Substitutions in a minibinder against a Streptomyces MarR family regulator

The target is a MarR family winged helix-turn-helix transcriptional regulator from Streptomyces.

Target sequence: MGESIDRLAAADGVQLLGHLSRVVHVMQNRTRPVFAAASGLEGPEFELLLRLWQQPGHTAQAAPLGEAIGLTSSGTTRLVARVLAKGLISREPDPCDGRAFLLRHTPLGEQKLHAALEAHTAQLRELLDETVPPALLKRLIGDLARFDAAL

Starting binder, a 70-residue minibinder: SPFFNSSLGKGLGLFFALQDALELYERARNSKDPAERREALEKLKERAEDSPPEQAAVYEAFIRLHEANQ

Predicted starting complex, target first:
């Protein structure tokens, strides 16, 4: 039998998984109503706008953007079409590749992204200010980033 | 922007997929408008089809939960 149930249940990995799962669940619940209400964006639309902002020059071709989000090819095409139709992005010829188009936020798309991020971070800040000293939070972020990088 | 890291972006993507799925599931179950309930269920199915396996599994779980409660 090796180790006892008590020792296995208290293992560092089990403890870490339990705490991370609980914390993420609380964050999910605290941000859900505010995210949707503040922006009118559905989750995939928000992620497309955010990831596009994160690209160099805030532009990208559709296929690389879809890959960065983790969408299928058909999912990428459908999402890009929907976001274009909603006037959240525009498409222009790529000056470096005459056969391709670059996506870019419209002013409305930027406004919606900003509203979503503002609401999301405000809810997270409110939660964290109640529960975690700033220095501890900064250390935790650093440790989690190192753990993430090792995976 | 603190979100330019692709690893961080992937983590946030999974977080927002769960939020999207939960919102759609609650709408499919609880909206007072039958057309809105049907539309939400169709969006769940569309998102599952459009998503890579990890995210698709989230949407598929809520589709199965909805079917079990019929």
């Amino acid at each position: 039998m090796g180790e006892s149930i008590d020792r296995l249940a208290a293992a560092d990995g089990v403890q870490l998984l339990g705490h991370l799962s609980r914390v993420v669940h609380v964050m999910q619940n605290r941000t859900r109503p505010v995210f949707a209400a503040a922006s009118g964006l559905e989750g995939p639309e928000f992620e497309l706008l955010l990831r596009l902002w994160q690209q160099p020059g805030h532009t990208a071709q559709a296929a690389p953007l879809g890959e960065a989000i983790g969408l299928t090819s058909s999912g990428t095409t459908r999402l890009v079409a929907r976001v274009l139709a909603k006037g959240l992005i525009s498409r222009e010829p790529d000056p470096c590749d005459g056969r391709a188009f670059l996506l870019r936020h419209t002013p409305l798309g930027e406004q919606k992204l900003h509203a979503a991020l503002e609401a999301h971070t405000a809810q997270l800040r409110e939660l964290l200010d109640e529960t975690v000293p700033p220095a501890l939070l900064k250390r935790l972020i650093g440790d989690l980033a190192r753990f993430d990088a090792a995976l | 922007s603190p979100f330019f890291n692709s690893s961080l972006g992937k983590g946030l993507g999974l977080f927002f997929a769960l939020q999207d799925a939960l919102e759609l599931y609650e709408r499919a179950r609880n909206s007072k408008d039958p057309a809105e309930r049907r539309e939400a269920l169709e969006k769940l199915k569309e998102r599952a089809e459009d998503s890579p396996p990890e995210q698709a599994a989230v949407y598929e779980a809520f589709i199965r939960l909805h079917e079990a409660n019929q």

Every structure and every change in binding described here is a computational prediction, with nothing measured at the bench.

Design 1. Q55V replaces a glutamine in the binder's third helix that only grazes target I69. Judged against the incumbent, for now the starting binder, it confers diminished predicted binding and is dropped. The variant cannot be placed reliably on the target, and so marginal an original contact does not explain the loss.

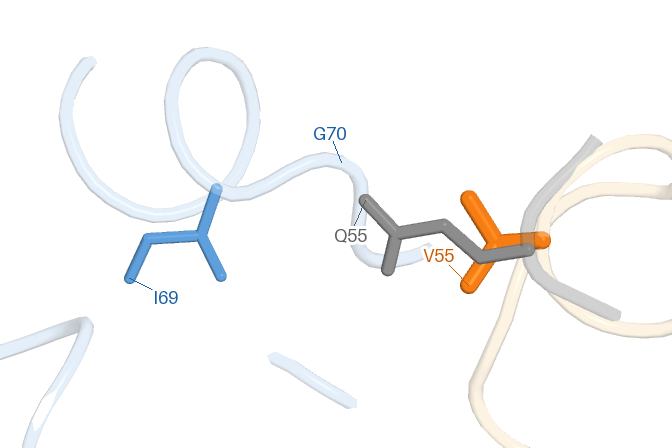
Q55V beside target I69 and G70, with the old side chain gray, the new one orange and target residues blue. Only one of the repeated predictions is pictured each time, with dashes for its possible hydrogen bonds; some don't hold up in repeat predictions, and the text doesn't count them.

Design 2. G13D puts an acid at a first-helix position just within reach of target E47, while E46D shortens a second-helix glutamate salt-bridged to target R78. The computed outcome is negative for binding, and the incumbent stays. The pose becomes uncertain. D13 may be repelled by the target's E47, or D46 may fall short of its arginine partner; the pair cannot be separated.

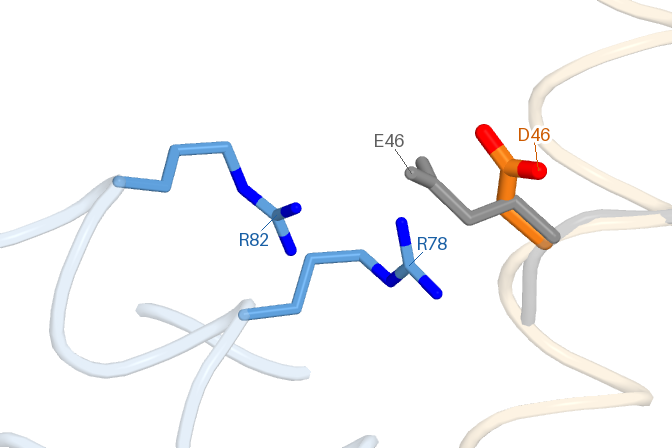
E46D near target R78 and R82, with the variant laid onto the earlier design's pose.

Design 3. G9R, F15I and E46D come together. Binder G9 makes a backbone hydrogen bond to target R51, F15 lies against target V24, M27 and Q28, and E46 pairs with target R78. Where these substitutions are made, predicted affinity slips, and none is kept. No dependable pose emerges. An arginine beside the target's R51, a lost aromatic ring and a shorter acid are all plausible liabilities.

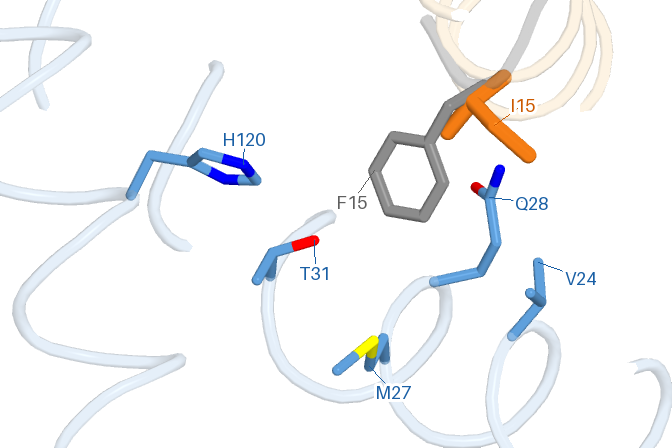
F15I among target V24, M27, Q28, T31 and H120, with the variant laid onto the earlier design's pose.

Design 4. F16M exchanges a first-helix ring that rests on target F46 and H120 for a flexible, nonpolar chain. All told, the variant is predicted to bind more weakly, so F16 stays. Its placement is unreliable, but I suspect methionine is a poor stand-in for a flat ring against these aromatic neighbours.

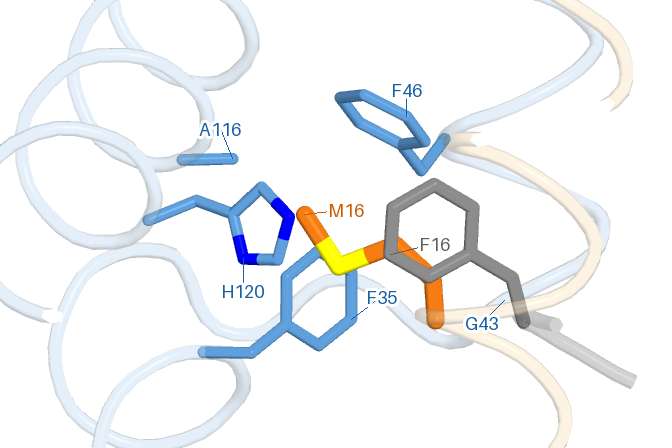
F16M with target F35, G43, F46, A116 and H120.

Design 5. F16Q makes that same position polar, and E49Q neutralizes a second-helix glutamate at the fringe of target T72 and R78. The mutant should bind less avidly than the incumbent and is set aside. Again there is no trustworthy pose. Losing the ring could suffice, as design 4 suggests, though E49Q may contribute.

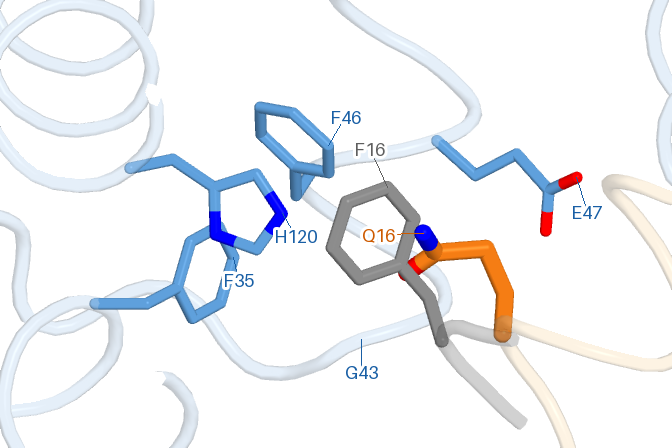
F16Q with target F35, G43, F46, E47 and H120.

Design 6. G9S adds a small hydroxyl side chain where the binder's backbone bonds to target R51, and L22F enlarges a first-helix leucine that skims target R32. With both introduced, predicted affinity rises, and this becomes the incumbent. S9 keeps the backbone bond and F22 settles against the target's R32, while binder D20 loses touch with target G43. A ring offers arginine a broad surface, and serine may steady the first helix, but either could account for the gain.

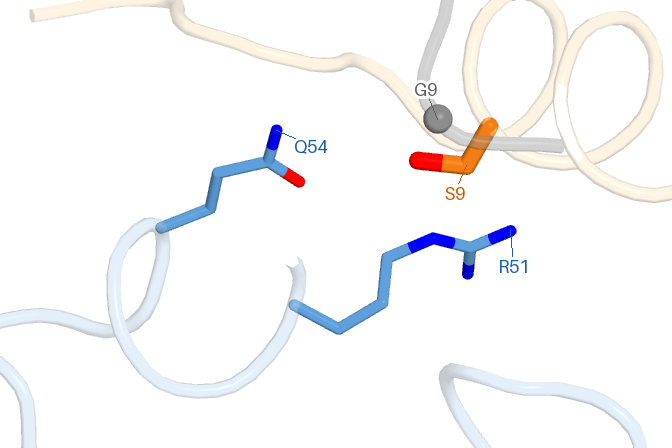
G9S beside target R51 and Q54.

Design 7. F3H alters the binder's N-terminal loop, where F3 now only brushes target Q54. Judged against the incumbent, it confers essentially no change in predicted binding and is not adopted. H3 finds no lasting partner, and binder D20 regains target G43. The ring at position 3 seems to contribute little.

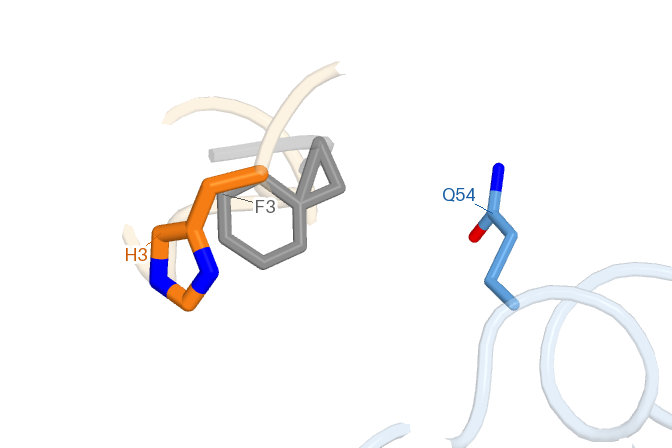
F3H near target Q54.

Design 8. V58I adds a methylene to a third-helix residue with no persistent target contact. The computed outcome is flat for binding, so the incumbent stands. I58 also stays clear of the target, which probably explains the indifference, although binder Q19 loses its hydrogen bond to the backbone of target Q28.

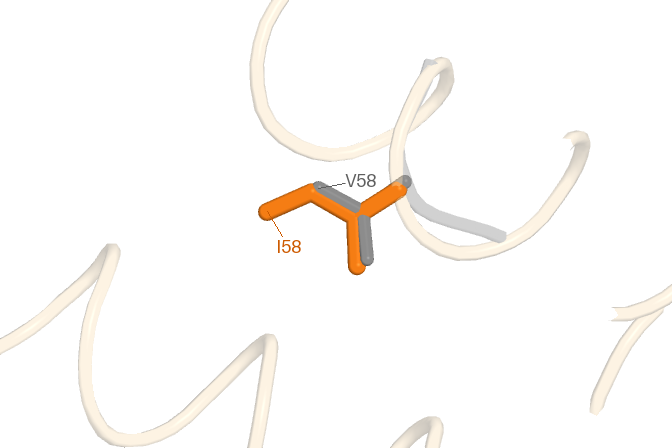
V58I, with no target residue close enough to be drawn.

Design 9. F15L removes the first-helix ring that sits against target V24, M27 and Q28, at a position whose backbone also bonds to that glutamine. Here predicted affinity drops steeply, and the substitution is rejected. The complex has no well-defined pose. Since leucine is still hydrophobic and nothing else changes, I infer that this site needs the size or flat shape of an aromatic ring.

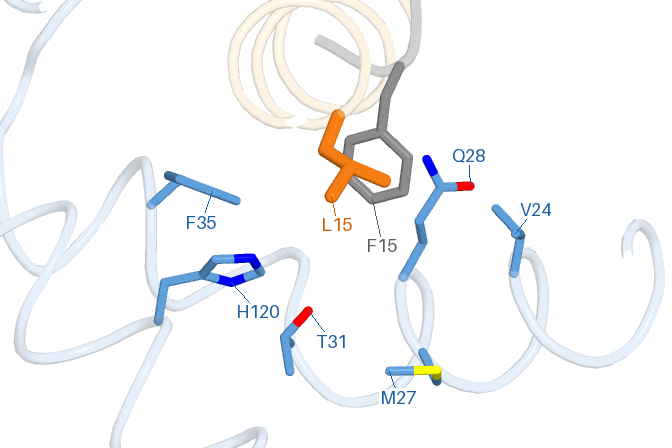
F15L among target V24, M27, Q28, T31, F35 and H120.

Design 10. S9P, E49F and D50Y are combined. Binder S9 bonds through its backbone to target R51, and E49 just reaches target T72. D50, in the second helix, makes backbone hydrogen bonds with target T72, lies against G75 and forms a salt bridge with R78. All told, the variant is predicted to bind far more weakly and is discarded. It cannot be positioned with confidence. Proline lacks an amide hydrogen, and two bulky rings replace acids near the target's R78, so there are several possible culprits.

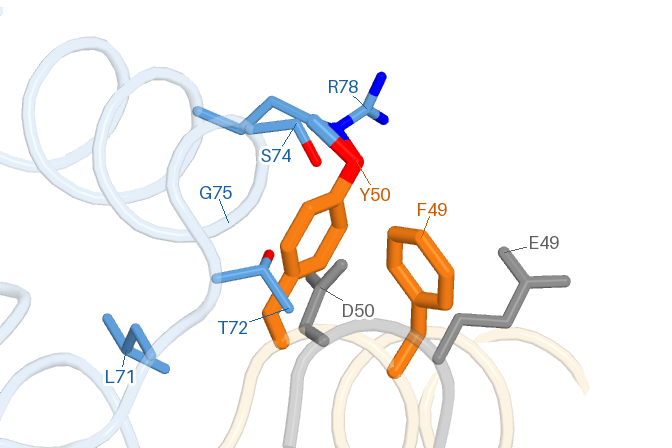
D50Y and E49F with target L71, T72, S74, G75 and R78.

Design 11. F15Y adds a hydroxyl to the ring lying on target V24, M27 and Q28. P52R replaces a loop proline resting on target G70, and Q55V again changes the glutamine at the edge of target I69. The mutant should bind far more avidly than the incumbent, and it takes over. Y15 now lies against target Q28 and H120 and hydrogen-bonds to T31 and H120. R52 stretches along target G70, L71 and T72, bonding to the backbones of G70 and L71. V55 only grazes target I69 and G70, and binder Q19 lacks its bond to the target's Q28 backbone. The new polar contacts of Y15 and R52 are the likeliest explanation, though neither is isolated. Q55V was unfavorable alone, so it may be a passenger or depend on its new surroundings.

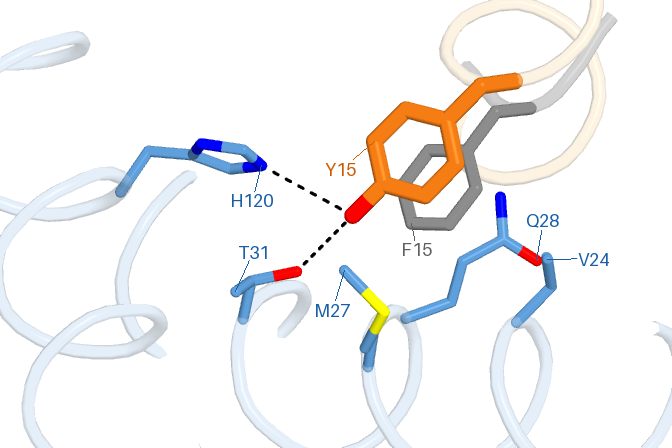
F15Y among target V24, M27, Q28, T31 and H120.

Design 12. F4Y changes an N-terminal loop residue that currently has no stable contact, and S7T adds a methyl to a first-helix serine lightly touching target D148. With these introduced, predicted affinity holds steady, and neither is retained. Y4 remains unengaged and T7 just as peripheral, consistent with conservative changes at the margin.

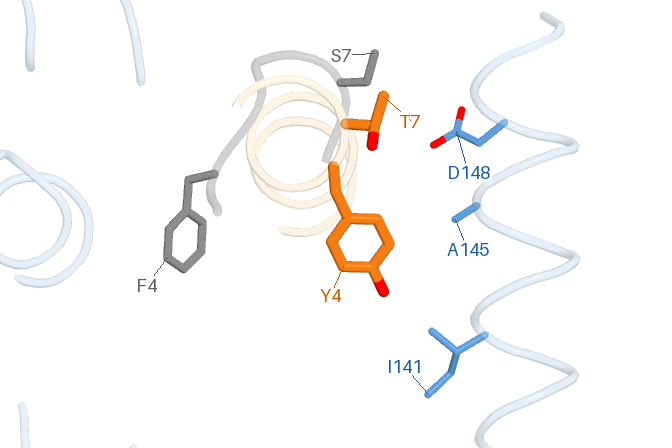
F4Y and S7T with target I141, A145 and D148, the old binder laid onto the new pose.

Design 13. E23Y replaces a first-helix glutamate in glancing contact with target R32. Against the incumbent, it confers no appreciable change in predicted binding and is passed over. Y23 reaches target P33 and A36, while binder Y15 loses its backbone bond to target Q28. The added surface may be worth little, or may be offset by that loss.

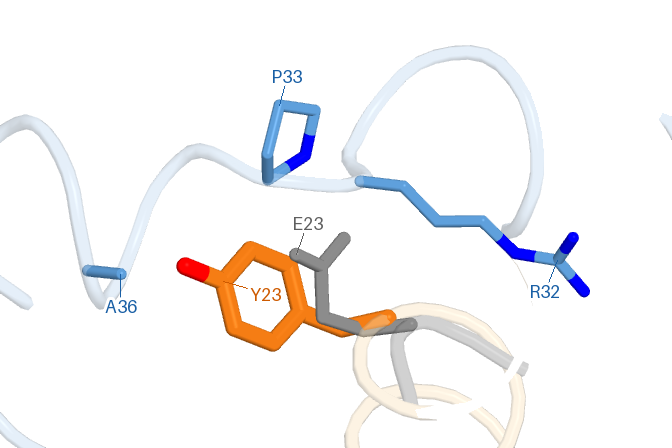
E23Y beside target R32, P33 and A36.

Design 14. E23L puts an aliphatic side chain at the same position beside target R32. The computed result is flat for binding, and E23 stays. L23 leans on the arginine, binder F16 picks up target H120, and binder Q19 gains a hydrogen bond to target R32. With acid, ring and leucine all comparable, position 23 looks permissive, and extra contacts need not improve the prediction.

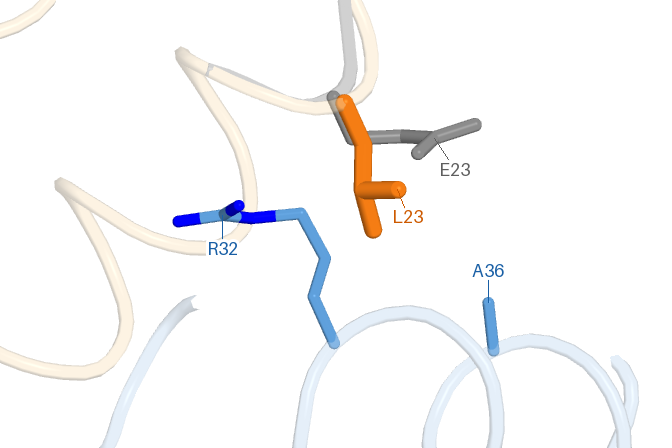
E23L beside target R32 and A36.

Design 15. S1Y and F3A alter the binder's N-terminus, where S1 skims target Q54 and F3 rests against it. R47E reverses the charge of a second-helix residue that pairs with target E42 and covers P44. Where all three are made, predicted affinity falls sharply, and the incumbent stands. Y1 and A3 hold no contacts, and E47 of the binder pairs with target R82 instead. Given the earlier tolerance of F3H, I suspect the charge reversal, which gives up the target's E42 and P44, but it is not tested alone.

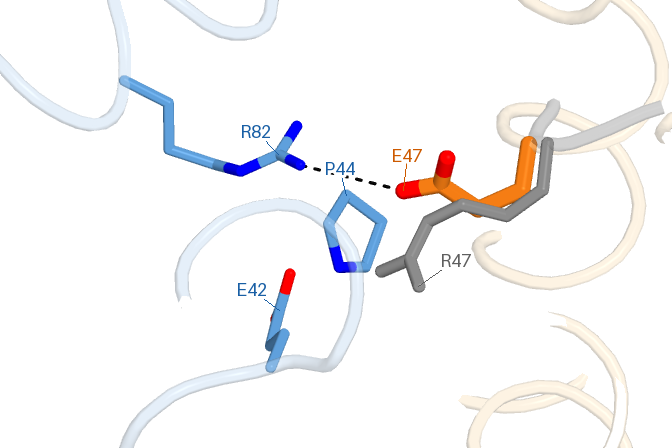
R47E with target E42, P44 and R82.

Design 16. F16R puts a long cation in place of the ring, which now contacts target F46, E47 and L50. All told, the variant is predicted to bind no differently and is not carried forward. R16 still lies against target F46 and forms a salt bridge with E47, but it approaches the like-charged R51, and binder Y15 loses target H120. The salt bridge may supply compensation that methionine and glutamine could not, although those were tried in an earlier background.

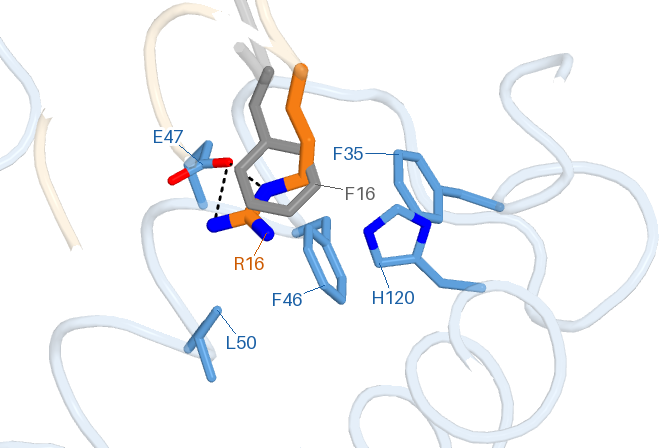
F16R with target F35, F46, E47, L50 and H120.

Design 17. Y59F removes the hydroxyl from a third-helix tyrosine that scarcely reaches target P44. The mutant should bind much as the incumbent does, and Y59 is kept. F59 makes no sustained contact, suggesting that the original touch is incidental.

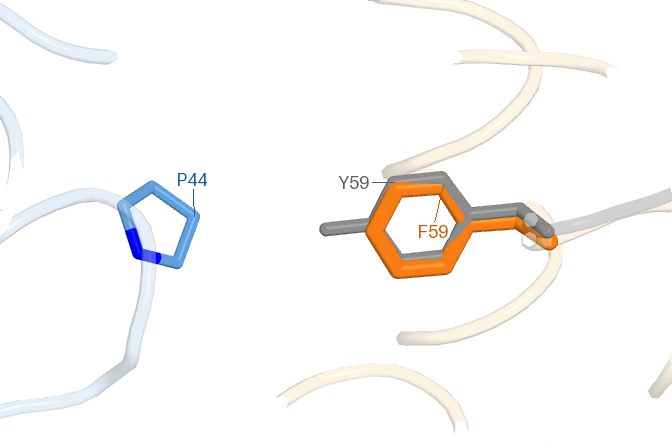
Y59F near target P44.

Design 18. F4H changes an unengaged loop residue, Y15L removes the ring that contacts target Q28, T31 and H120, and E46R reverses the acid paired with target R78. With these introduced, predicted affinity falls, and all are dropped. H4 merely brushes target Q55, L15 keeps only the backbone bond to target Q28, and R46 faces a like charge in target R78. Binder F3, L18 and Q19 also shed contacts with target Q54, Q28 and T31, respectively. The loss echoes design 9, though charge repulsion could share the blame.

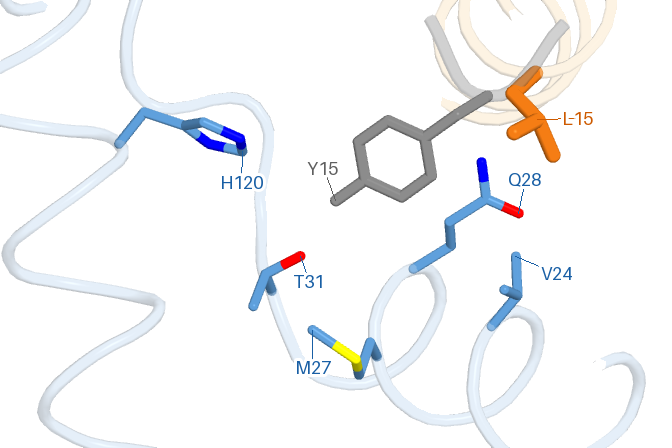
Y15L among target V24, M27, Q28, T31 and H120.

Design 19. L18H replaces a first-helix leucine lying against target Q28. Judged against the incumbent, it confers improved predicted binding and is adopted. H18 keeps that contact. Binder Q19 gains a bond to the backbone of target T31, and both Q19 and E23 now meet target P33, while Y15 gives up its backbone bond to target Q28. A polar ring may suit the glutamine better and let the helix settle toward the target's T31–P33 loop.

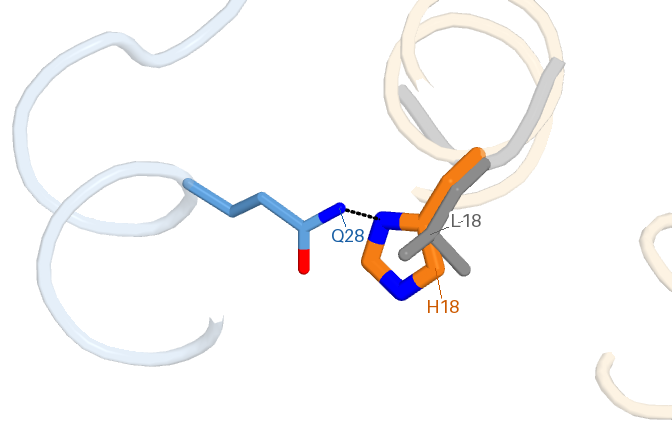
L18H against target Q28.

Design 19 is the best overall, carrying G9S, F15Y, H18 from L18H, L22F, P52R and Q55V. It has a confidently modelled interface and is predicted to bind far better than the starting binder.

Final sequence: SPFFNSSLSKGLGLYFAHQDAFELYERARNSKDPAERREALEKLKERAEDSRPEVAAVYEAFIRLHEANQ

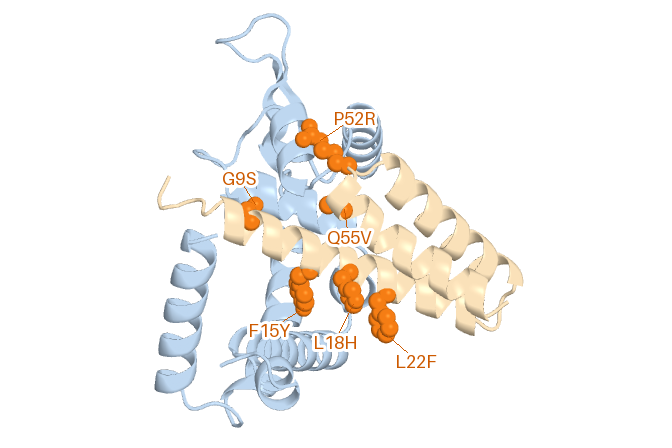
The whole final complex, with the target pale blue, the binder pale orange and side chains that differ from the start as orange spheres.

On the binder's first helix, the predictions favor an aromatic ring at 15, with tyrosine in the best design meeting target Q28, T31 and H120. Position 16 suits phenylalanine against target F35, F46, E47 and L50, though arginine is tolerated. Histidine is favored over leucine at 18, and Q19 supplies hydrogen bonds to target T31. A small serine at 9 beside target R51 and a ring at 22 against target R32 are supported as a pair.

Along the second helix and the following loop, the predictions favor matching the target's charges: binder K43 and R47 opposite target E42, and binder D50 opposite target R78, with its backbone bonded to target T72. Arginine at 52, running along target G70 to T72, belongs to the largest predicted gain, though it shares that with Y15 and V55.

The predictions argue against leucine at 15, methionine at 16 and Q55V alone in the starting binder. Less certainly, because these came in combinations, they disfavor arginine or proline at 9, an acid at 13 or 47, shortening or reversing E46, and bulky rings at 49 and 50. The substitutions tried at binder positions 23, 58 and 59, and the modest ones at 3, 4 and 7, leave predicted binding about where it was.